# Mutating a nanobody against a Bacillota peptidylprolyl isomerase

The starting design was a 124-residue nanobody that sat with its CDR2 and CDR3 loops against a helical surface of the target, a peptidylprolyl isomerase from Bacillota. All structures and all effects of mutation were computed, not measured.

Target sequence: MAKERLQAYYQAELAVLSGQEYRIGTRTLRRADLSEIRKAISELERQVQQLENQAAGNRSARARRIVIRDL

Starting nanobody: AVQLQASGGGFVQPGGSLRLSCAASGFTLSRYSQGWFRQAPGKEREFVSYITRVVGTTEYADSVKGRFTISRDNSKNTVYLQMNSLRAEDTATYYCAKAEYPGGGRLPGEVDYWGQGTQVTVSS

Modelled complex:
């Protein structure tokens, strides 16, 4: 969900910088919306990074428990 | 000071492979988008591939899809371009680029800093 939205906003940034429009949901985004597009990118990047950090933390904790049991 | 040092170019036969490296100093790669661009004599600098800041989404020019792979190693602060199945039309000076926003990895006018180029020559 967050990753898919992020990709859509990446395409919106490229489109409006190239002088084109881009539609996300019911909204058509244009060059004048560039600051809003970049704000959305930054927010979604934070959300995706948080999800990846949580997954990495869970994986490390699981692996550590397995190793400790062998000792 | 910001620096981008591209290397790994050379002379190769058609069908061959090369791996370009772009080592960065003065900034953390993952906080920025990077792009690879190329310029043949008499032509404008053209997009080859980019990798976005933070999450590392990749995109490729149609002419290189399936043959080239961009990647980033944050522990070495280096971005790579693996080039396989090289053709004569891939002959160019290859430049790595840094941009604050993802669009700048794709669009030359949005690039913040250009590295020095490395020459790739594909010839029989």
């Amino acid at each position: 969900m967050a990753k898919e939205r992020l990709q859509a906003y990446y395409q919106a940034e490229l489109a409006v910088l190239s002088g084109q429009e881009y539609r996300i949901g019911t909204r058509t985004l244009r060059r004048a919306d560039l600051s809003e597009i970049r704000k959305a990118i930054s927010e979604l990047e934070r959300q995706v990074q948080q999800l990846e950090n949580q997954a990495a933390g869970n994986r490390s904790a699981r692996a550590r428990r397995i190793v400790i049991r062998d000792l | 000071a910001v620096q981008l040092q591209a290397s790994g170019g050379g002379f190769v036969q058609p069908g061959g492979s090369l791996r370009l490296s772009c080592a960065a100093s003065g900034f953390t790669l993952s906080r920025y988008s990077q792009g690879w661009f190329r310029q043949a004599p008499g032509k404008e600098r053209e997009f080859v591939s980019y990798i976005t800041r933070v999450v590392g989404t990749t995109e490729y020019a149609d002419s290189v899809k399936g043959r080239f792979t961009i990647s980033r190693d944050n522990s070495k602060n280096t971005v790579y371009l693996q080039m396989n199945s090289l053709r004569a039309e891939d002959t160019a000076t290859y430049y790595c680029a840094k941009a604050e926003y993802p669009g700048g990895g794709r669009l030359p006018g949005e690039v913040d800093y250009w590295g020095q180029g490395t020459q790739v020559t594909v010839s029989s």

Residues are numbered sequentially along each chain, without an antibody numbering scheme. In CDR2, T52 and T57 hydrogen-bonded to target Y10 and Q7, respectively, while R53 engaged target S42 and E45. Binder V54 lay against target E45 and Q49, and V55 against target L6, Y10 and V48.

In CDR3, Y101 rested on target R38, P102 met target Y10, and the G103 backbone hydrogen-bonded to target E13. Binder R106, L107 and E110 together covered target L14 and L17, and E110 also formed a salt bridge with target R38.

Each variant was built on and compared with the reference, meaning the best design up to that point.

## Variant 1: P102H

P102H put histidine in place of the CDR3 proline that lay against target Y10. The variant was a poorer predicted binder. Histidine still touched Y10 and also reached target L14, but binder V55 lost contact with Y10. The larger side chain may have disturbed the local fit, or the loop may have missed proline's rigidity.

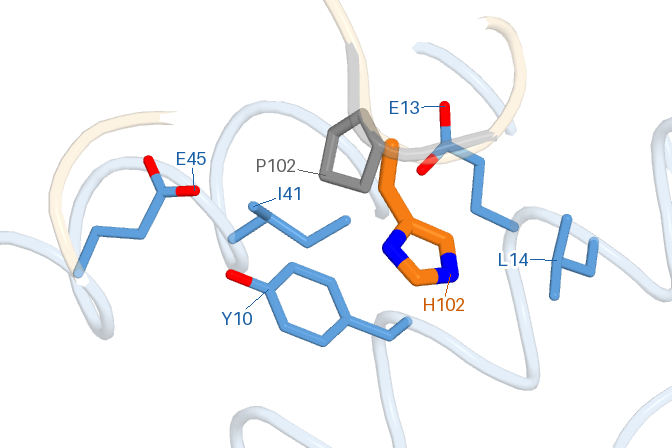
P102H beside target Y10 and L14, with the old side chain in gray, the new one in orange and target residues in blue. In every panel, a dashed line is a polar contact in that particular model; the text follows the consensus of the predictions, so the two can differ.

## Variant 2: E59M and Y101D

E59M replaced a CDR2 glutamate that grazed target Q11, and Y101D replaced the tyrosine resting on target R38. Together they were expected to hurt greatly, and the nanobody could not be placed reliably on the target. Aspartate can pair with arginine but lacks a ring's broad surface, which may have mattered, although neither mutation was isolated.

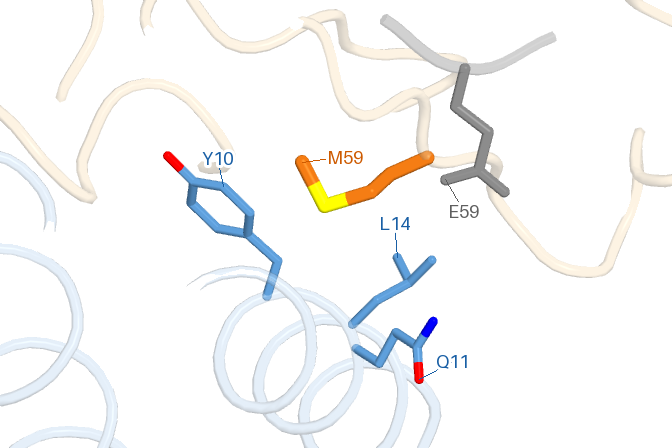
E59M near target Y10, Q11 and L14.

## Variant 3: L107V

L107V shortened the CDR3 leucine that spanned target L14 and L17. Predicted binding was essentially unchanged, and the reference kept leucine. Valine touched only L17, while binder P102 gained contact with target I41. The reach to L14 was apparently dispensable, or its loss was offset.

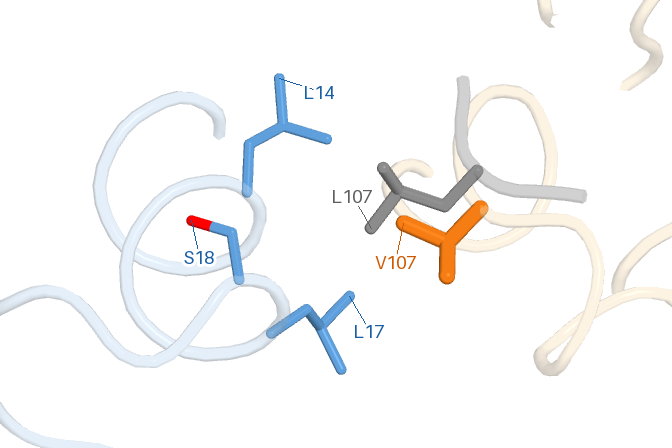
L107V alongside target L14, L17 and S18.

## Variant 4: R53K and Y101R

R53K altered the arginine that hydrogen-bonded to target S42 and formed a salt bridge with target E45, while Y101R replaced the ring on target R38. This was a much poorer predicted binder, with no dependable placement. Lysine offers fewer hydrogen-bonding options than arginine, and a positive charge at 101 could repel R38, so either change may have contributed.

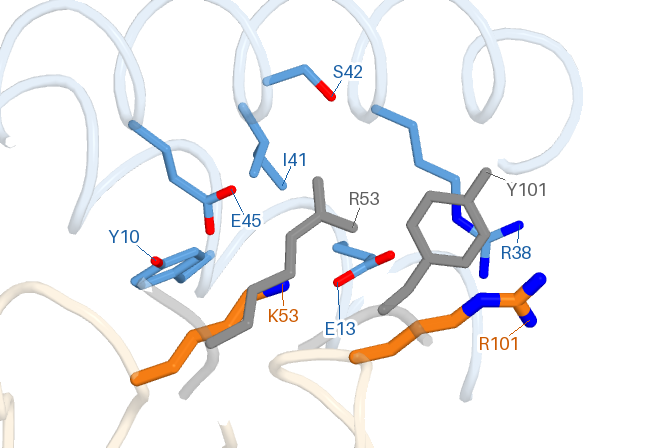
R53K and Y101R with target R38, S42 and E45.

## Variant 5: E59L and G103H

E59L changed the glutamate at the edge of target Q11, and G103H added a side chain to the glycine whose backbone bonded to target E13. The pair was expected to hurt severely, and no convincing complex emerged. Glycine fits tight spaces and unusual backbone angles, so histidine may have crowded the loop, though a role for leucine could not be excluded.

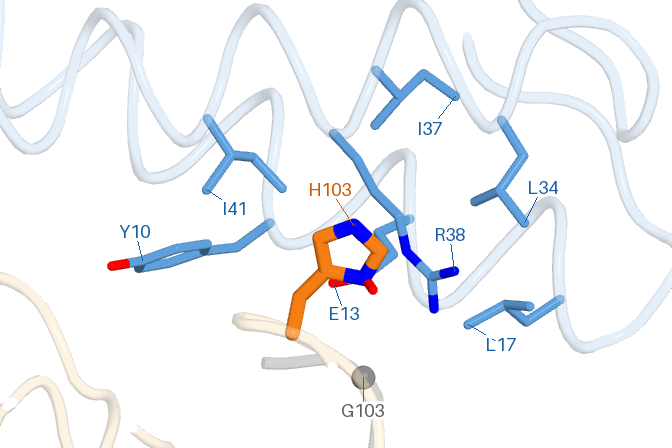
G103H near target E13, L17 and R38, with the variant laid onto the earlier design's pose.

## Variant 6: R106Y

R106Y exchanged the CDR3 arginine lying against target L14 for tyrosine. A poorer predicted binder resulted. Tyrosine still touched L14, so the contacts did not explain the decline.

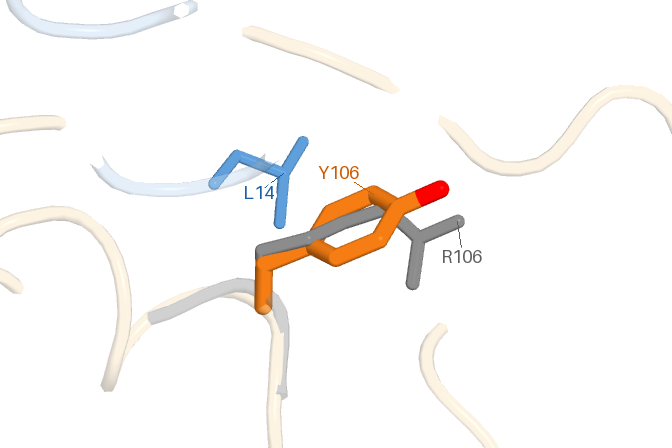
R106Y next to target L14.

## Variant 7: Y101K

Y101K substituted lysine for the tyrosine on target R38. This single mutation was expected to hurt greatly, and it left the nanobody's position uncertain. Losing the ring was a plausible cause, perhaps compounded by repulsion between lysine and R38.

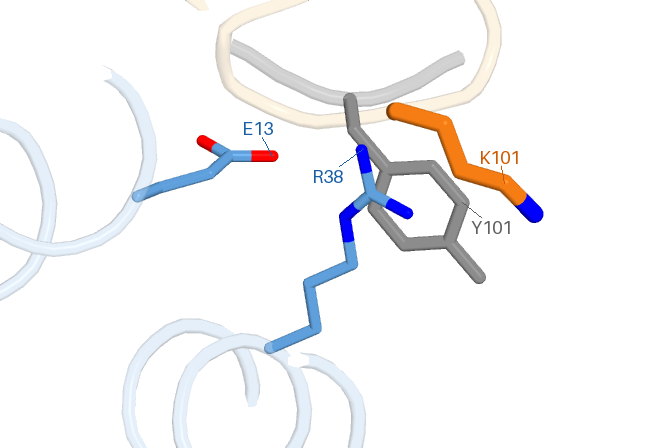
Y101K with target E13 and R38.

## Variant 8: Y101A

Y101A trimmed the same tyrosine, the partner of target R38, to a methyl group. The variant was a far poorer predicted binder and had no reliable docking arrangement. Because alanine is uncharged, repulsion could not account for every loss at this position. The aromatic surface itself seemed important.

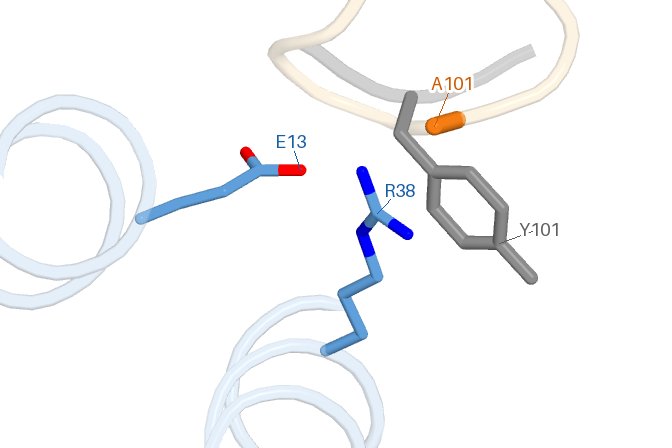
Y101A near target E13 and R38.

## Variant 9: Q34D

Q34D introduced aspartate at a CDR1 position that had no consistent contact with the target. The mutation was expected to hurt badly, and the complex could no longer be modelled with confidence. Interface contacts offered no explanation, but glutamine may have supported the nanobody's own structure beneath the loops.

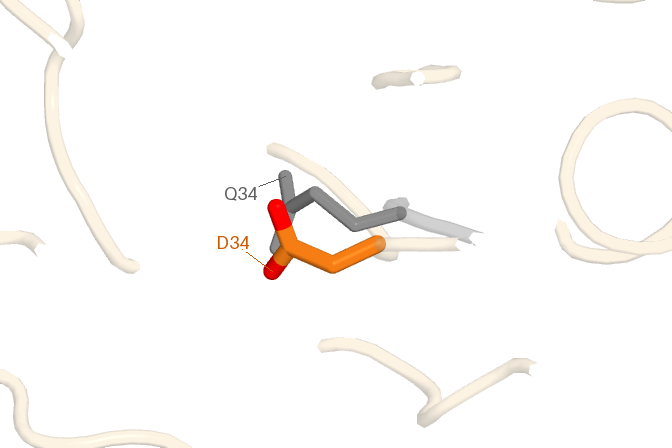
Q34D, with no target residue close enough to be drawn.

## Variant 10: E59M and P102V

E59M replaced the glutamate that brushed target Q11, and P102V replaced the proline against target Y10. The combination was a poorer predicted binder. Both new side chains touched Y10, and the V102 backbone hydrogen-bonded to target E13. However, binder V55 lost its packing against target Y10, as did T57 against target Q7. The new contacts may have come at the expense of the existing fit.

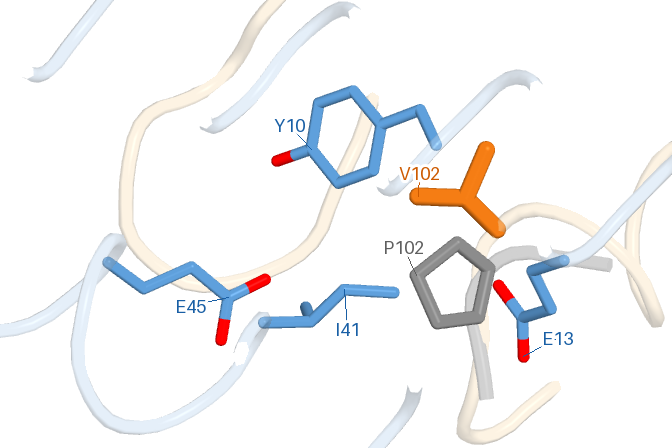
P102V among target Y10, E13, I41 and E45.

## Variant 11: R53Q

R53Q put neutral glutamine in place of the arginine that engaged target S42 and E45. The change was expected to hurt. Glutamine hydrogen-bonded to E45 and, through its backbone, to target Y10, but the salt bridge and the S42 bond disappeared. Binder T52 also lost its hydrogen bond to Y10, and packing changed at binder V54 and V55. Arginine's charge and reach probably both helped seat CDR2.

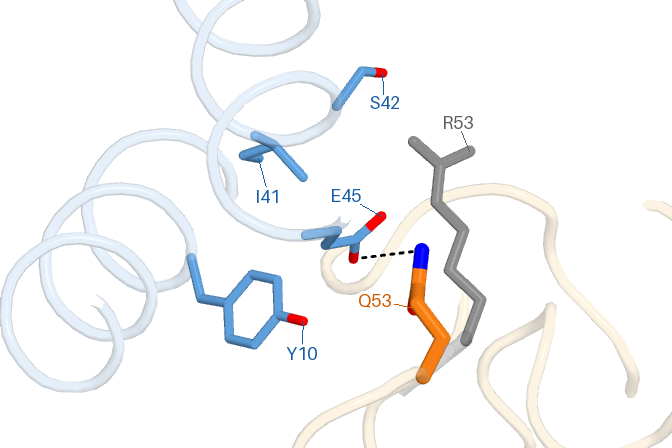
R53Q with target Y10, S42 and E45.

## Variant 12: T57A and E59Y

T57A shortened the threonine that hydrogen-bonded to target Q7 and lay against Q7 and Y10, while E59Y replaced the glutamate skimming target Q11. The variant was a better predicted binder and became the reference. Alanine only grazed target Y10, whereas the new tyrosine settled against it. Contact between the aromatic rings may have outweighed the lost hydrogen bond, but the gain could be assigned only to the pair.

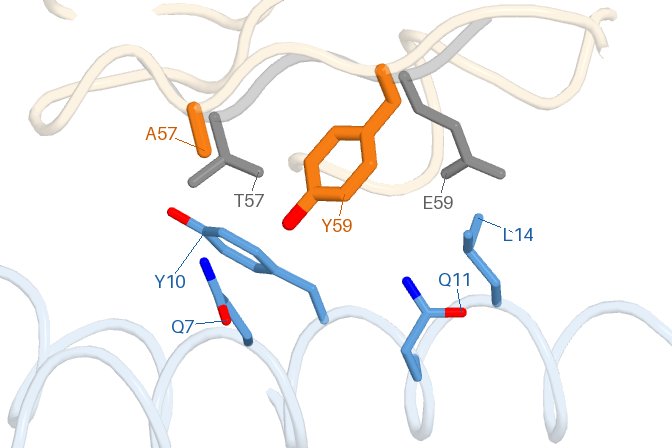
T57A and E59Y beside target Q7, Y10 and Q11.

## Variant 13: Y101W

Y101W enlarged the aromatic side chain resting on target R38. It was expected to help, and it joined A57 and Y59 in the reference. Tryptophan kept the same partner. Its broader ring system probably covered the arginine more fully and may have offered a more favorable cation–π interaction, the attraction between a positive charge and an aromatic face.

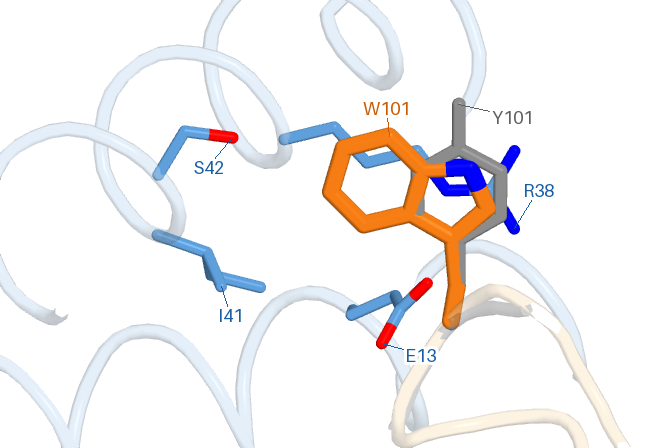
Y101W with target E13, R38, I41 and S42.

## Variant 14: V55L and P102G

V55L lengthened the valine that now touched target L6 and V48, and P102G removed the proline ring from target Y10. The result was a much poorer predicted binder.

Leucine met target K3, L6, Q7 and Y10 but left V48, while glycine scarcely reached target Y10 and E13. Binder R53 and R106 gained hydrogen bonds to target Y10 and Q11, respectively. Meanwhile, binder T52 lost its bond to Y10, R53 its bond to target S42, and Y59 its packing on Y10. A bulkier CDR2, a looser CDR3 or both could have caused this rearrangement.

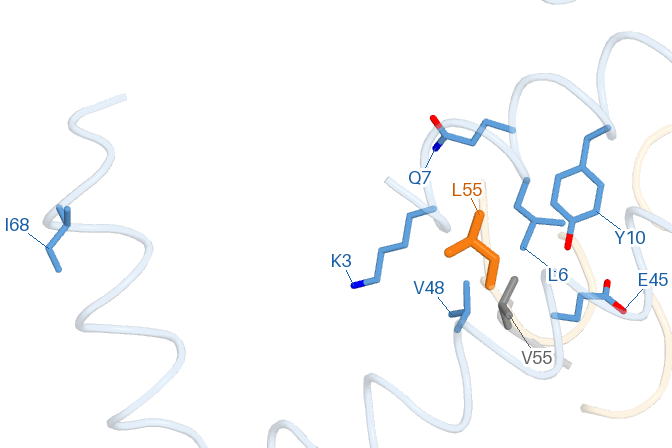
V55L amid target K3, L6, Q7, Y10 and V48.

## Variant 15: W101Y and E110D

W101Y restored tyrosine against target R38, and E110D shortened the glutamate that touched target L17 and formed a salt bridge with R38. These mutations were expected to hurt greatly. Both residues kept their packing partners, but the salt bridge was lost. Elsewhere, binder V55 regained target Y10 and Y59 hydrogen-bonded to target Q7. Undoing the tryptophan gain probably explained part of the decline, and aspartate's shorter reach likely added to it.

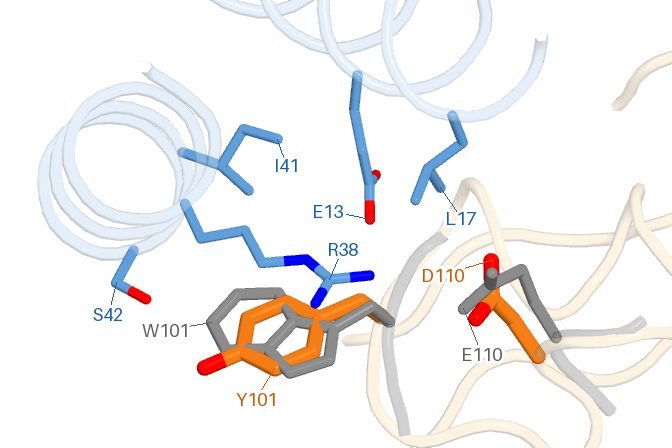
W101Y and E110D near target L17 and R38.

## Variant 16: R53K and Y59L

R53K replaced the arginine paired with target S42 and E45, and Y59L replaced the tyrosine against target Y10. They gave a far poorer predicted binder. Lysine retained only the salt bridge to E45, and leucine still touched Y10, but the nanobody shifted. Binder F47 and A57 gained packing on target L14 and Y10, respectively, while P102 left Y10 and both R106 and L107 left L14. Preserving charge and hydrophobicity was apparently not enough to hold the arrangement, though the share of each mutation was unknown.

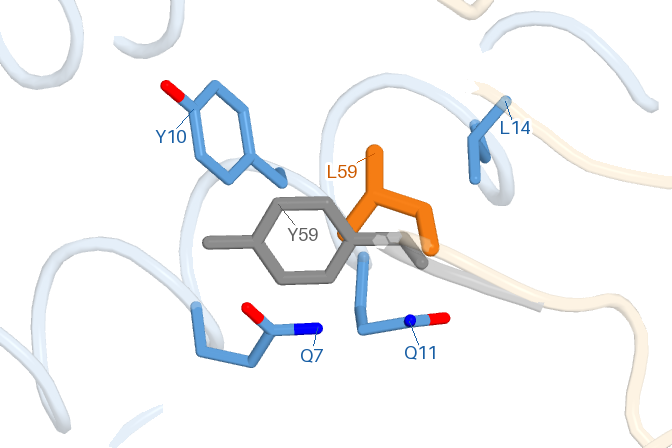
Y59L near target Y10 and L14, with the old binder laid onto the new pose.

## Variant 17: P102A

P102A exchanged the proline on target Y10 for alanine. The mutation was expected to hurt severely. Alanine still touched Y10 and added a backbone hydrogen bond to target E13, but binder Y59 lost its contact with Y10. As with the other replacements here, the result suggested that proline's constrained ring helped organize the packing around that target tyrosine.

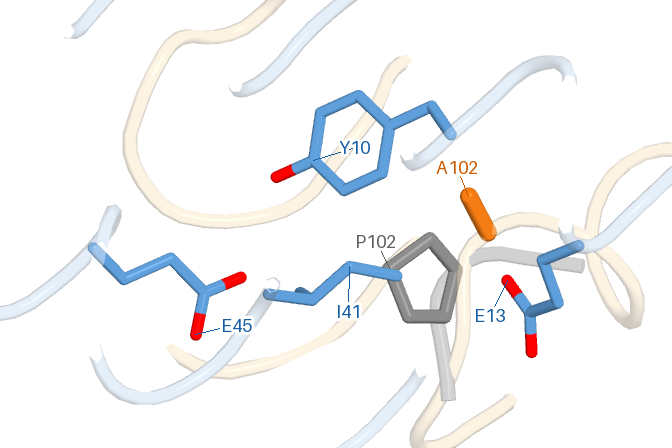
P102A beside target Y10 and E13.

## The final design and what the target favors

The best design was variant 13, carrying T57A, E59Y and Y101W. It was a far better predicted binder than the starting nanobody, and its interface was modelled with confidence.

Final nanobody: AVQLQASGGGFVQPGGSLRLSCAASGFTLSRYSQGWFRQAPGKEREFVSYITRVVGATYYADSVKGRFTISRDNSKNTVYLQMNSLRAEDTATYYCAKAEWPGGGRLPGEVDYWGQGTQVTVSS

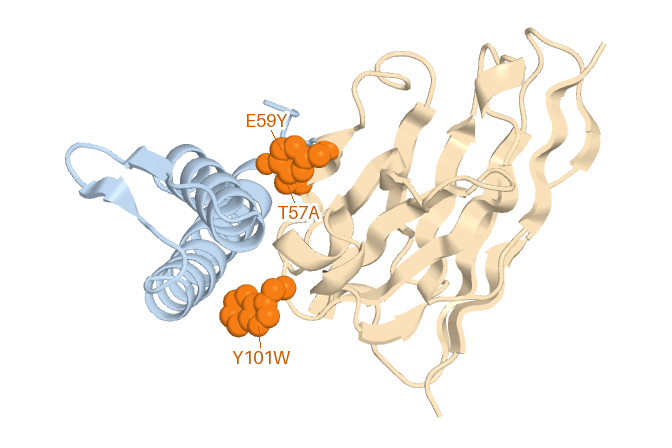
The whole final complex, with the target in pale blue, the binder in pale orange and side chains that differ from the start as orange spheres.

The predictions favored a binder built around target Y10 and R38. At R38, they preferred a large aromatic residue at binder position 101, tryptophan above tyrosine, probably supported by a glutamate at 110 long enough to form a salt bridge. Around Y10, they favored proline at 102 and the pairing of alanine at 57 with tyrosine at 59. Arginine at 53 best suited target S42 and E45, while either leucine or valine at 107 served against target L17. Binder T52, V54, V55 and G103 also contributed contacts, although none was varied alone.

The predictions argued against small or charged residues at 101, replacing P102 or R53, tyrosine at 106, aspartate at 34 and, less certainly, bulk at 103. They also cautioned against pursuing new contacts for their own sake, since several variants gained hydrogen bonds, disturbed the arrangement around target Y10 and were poorer predicted binders.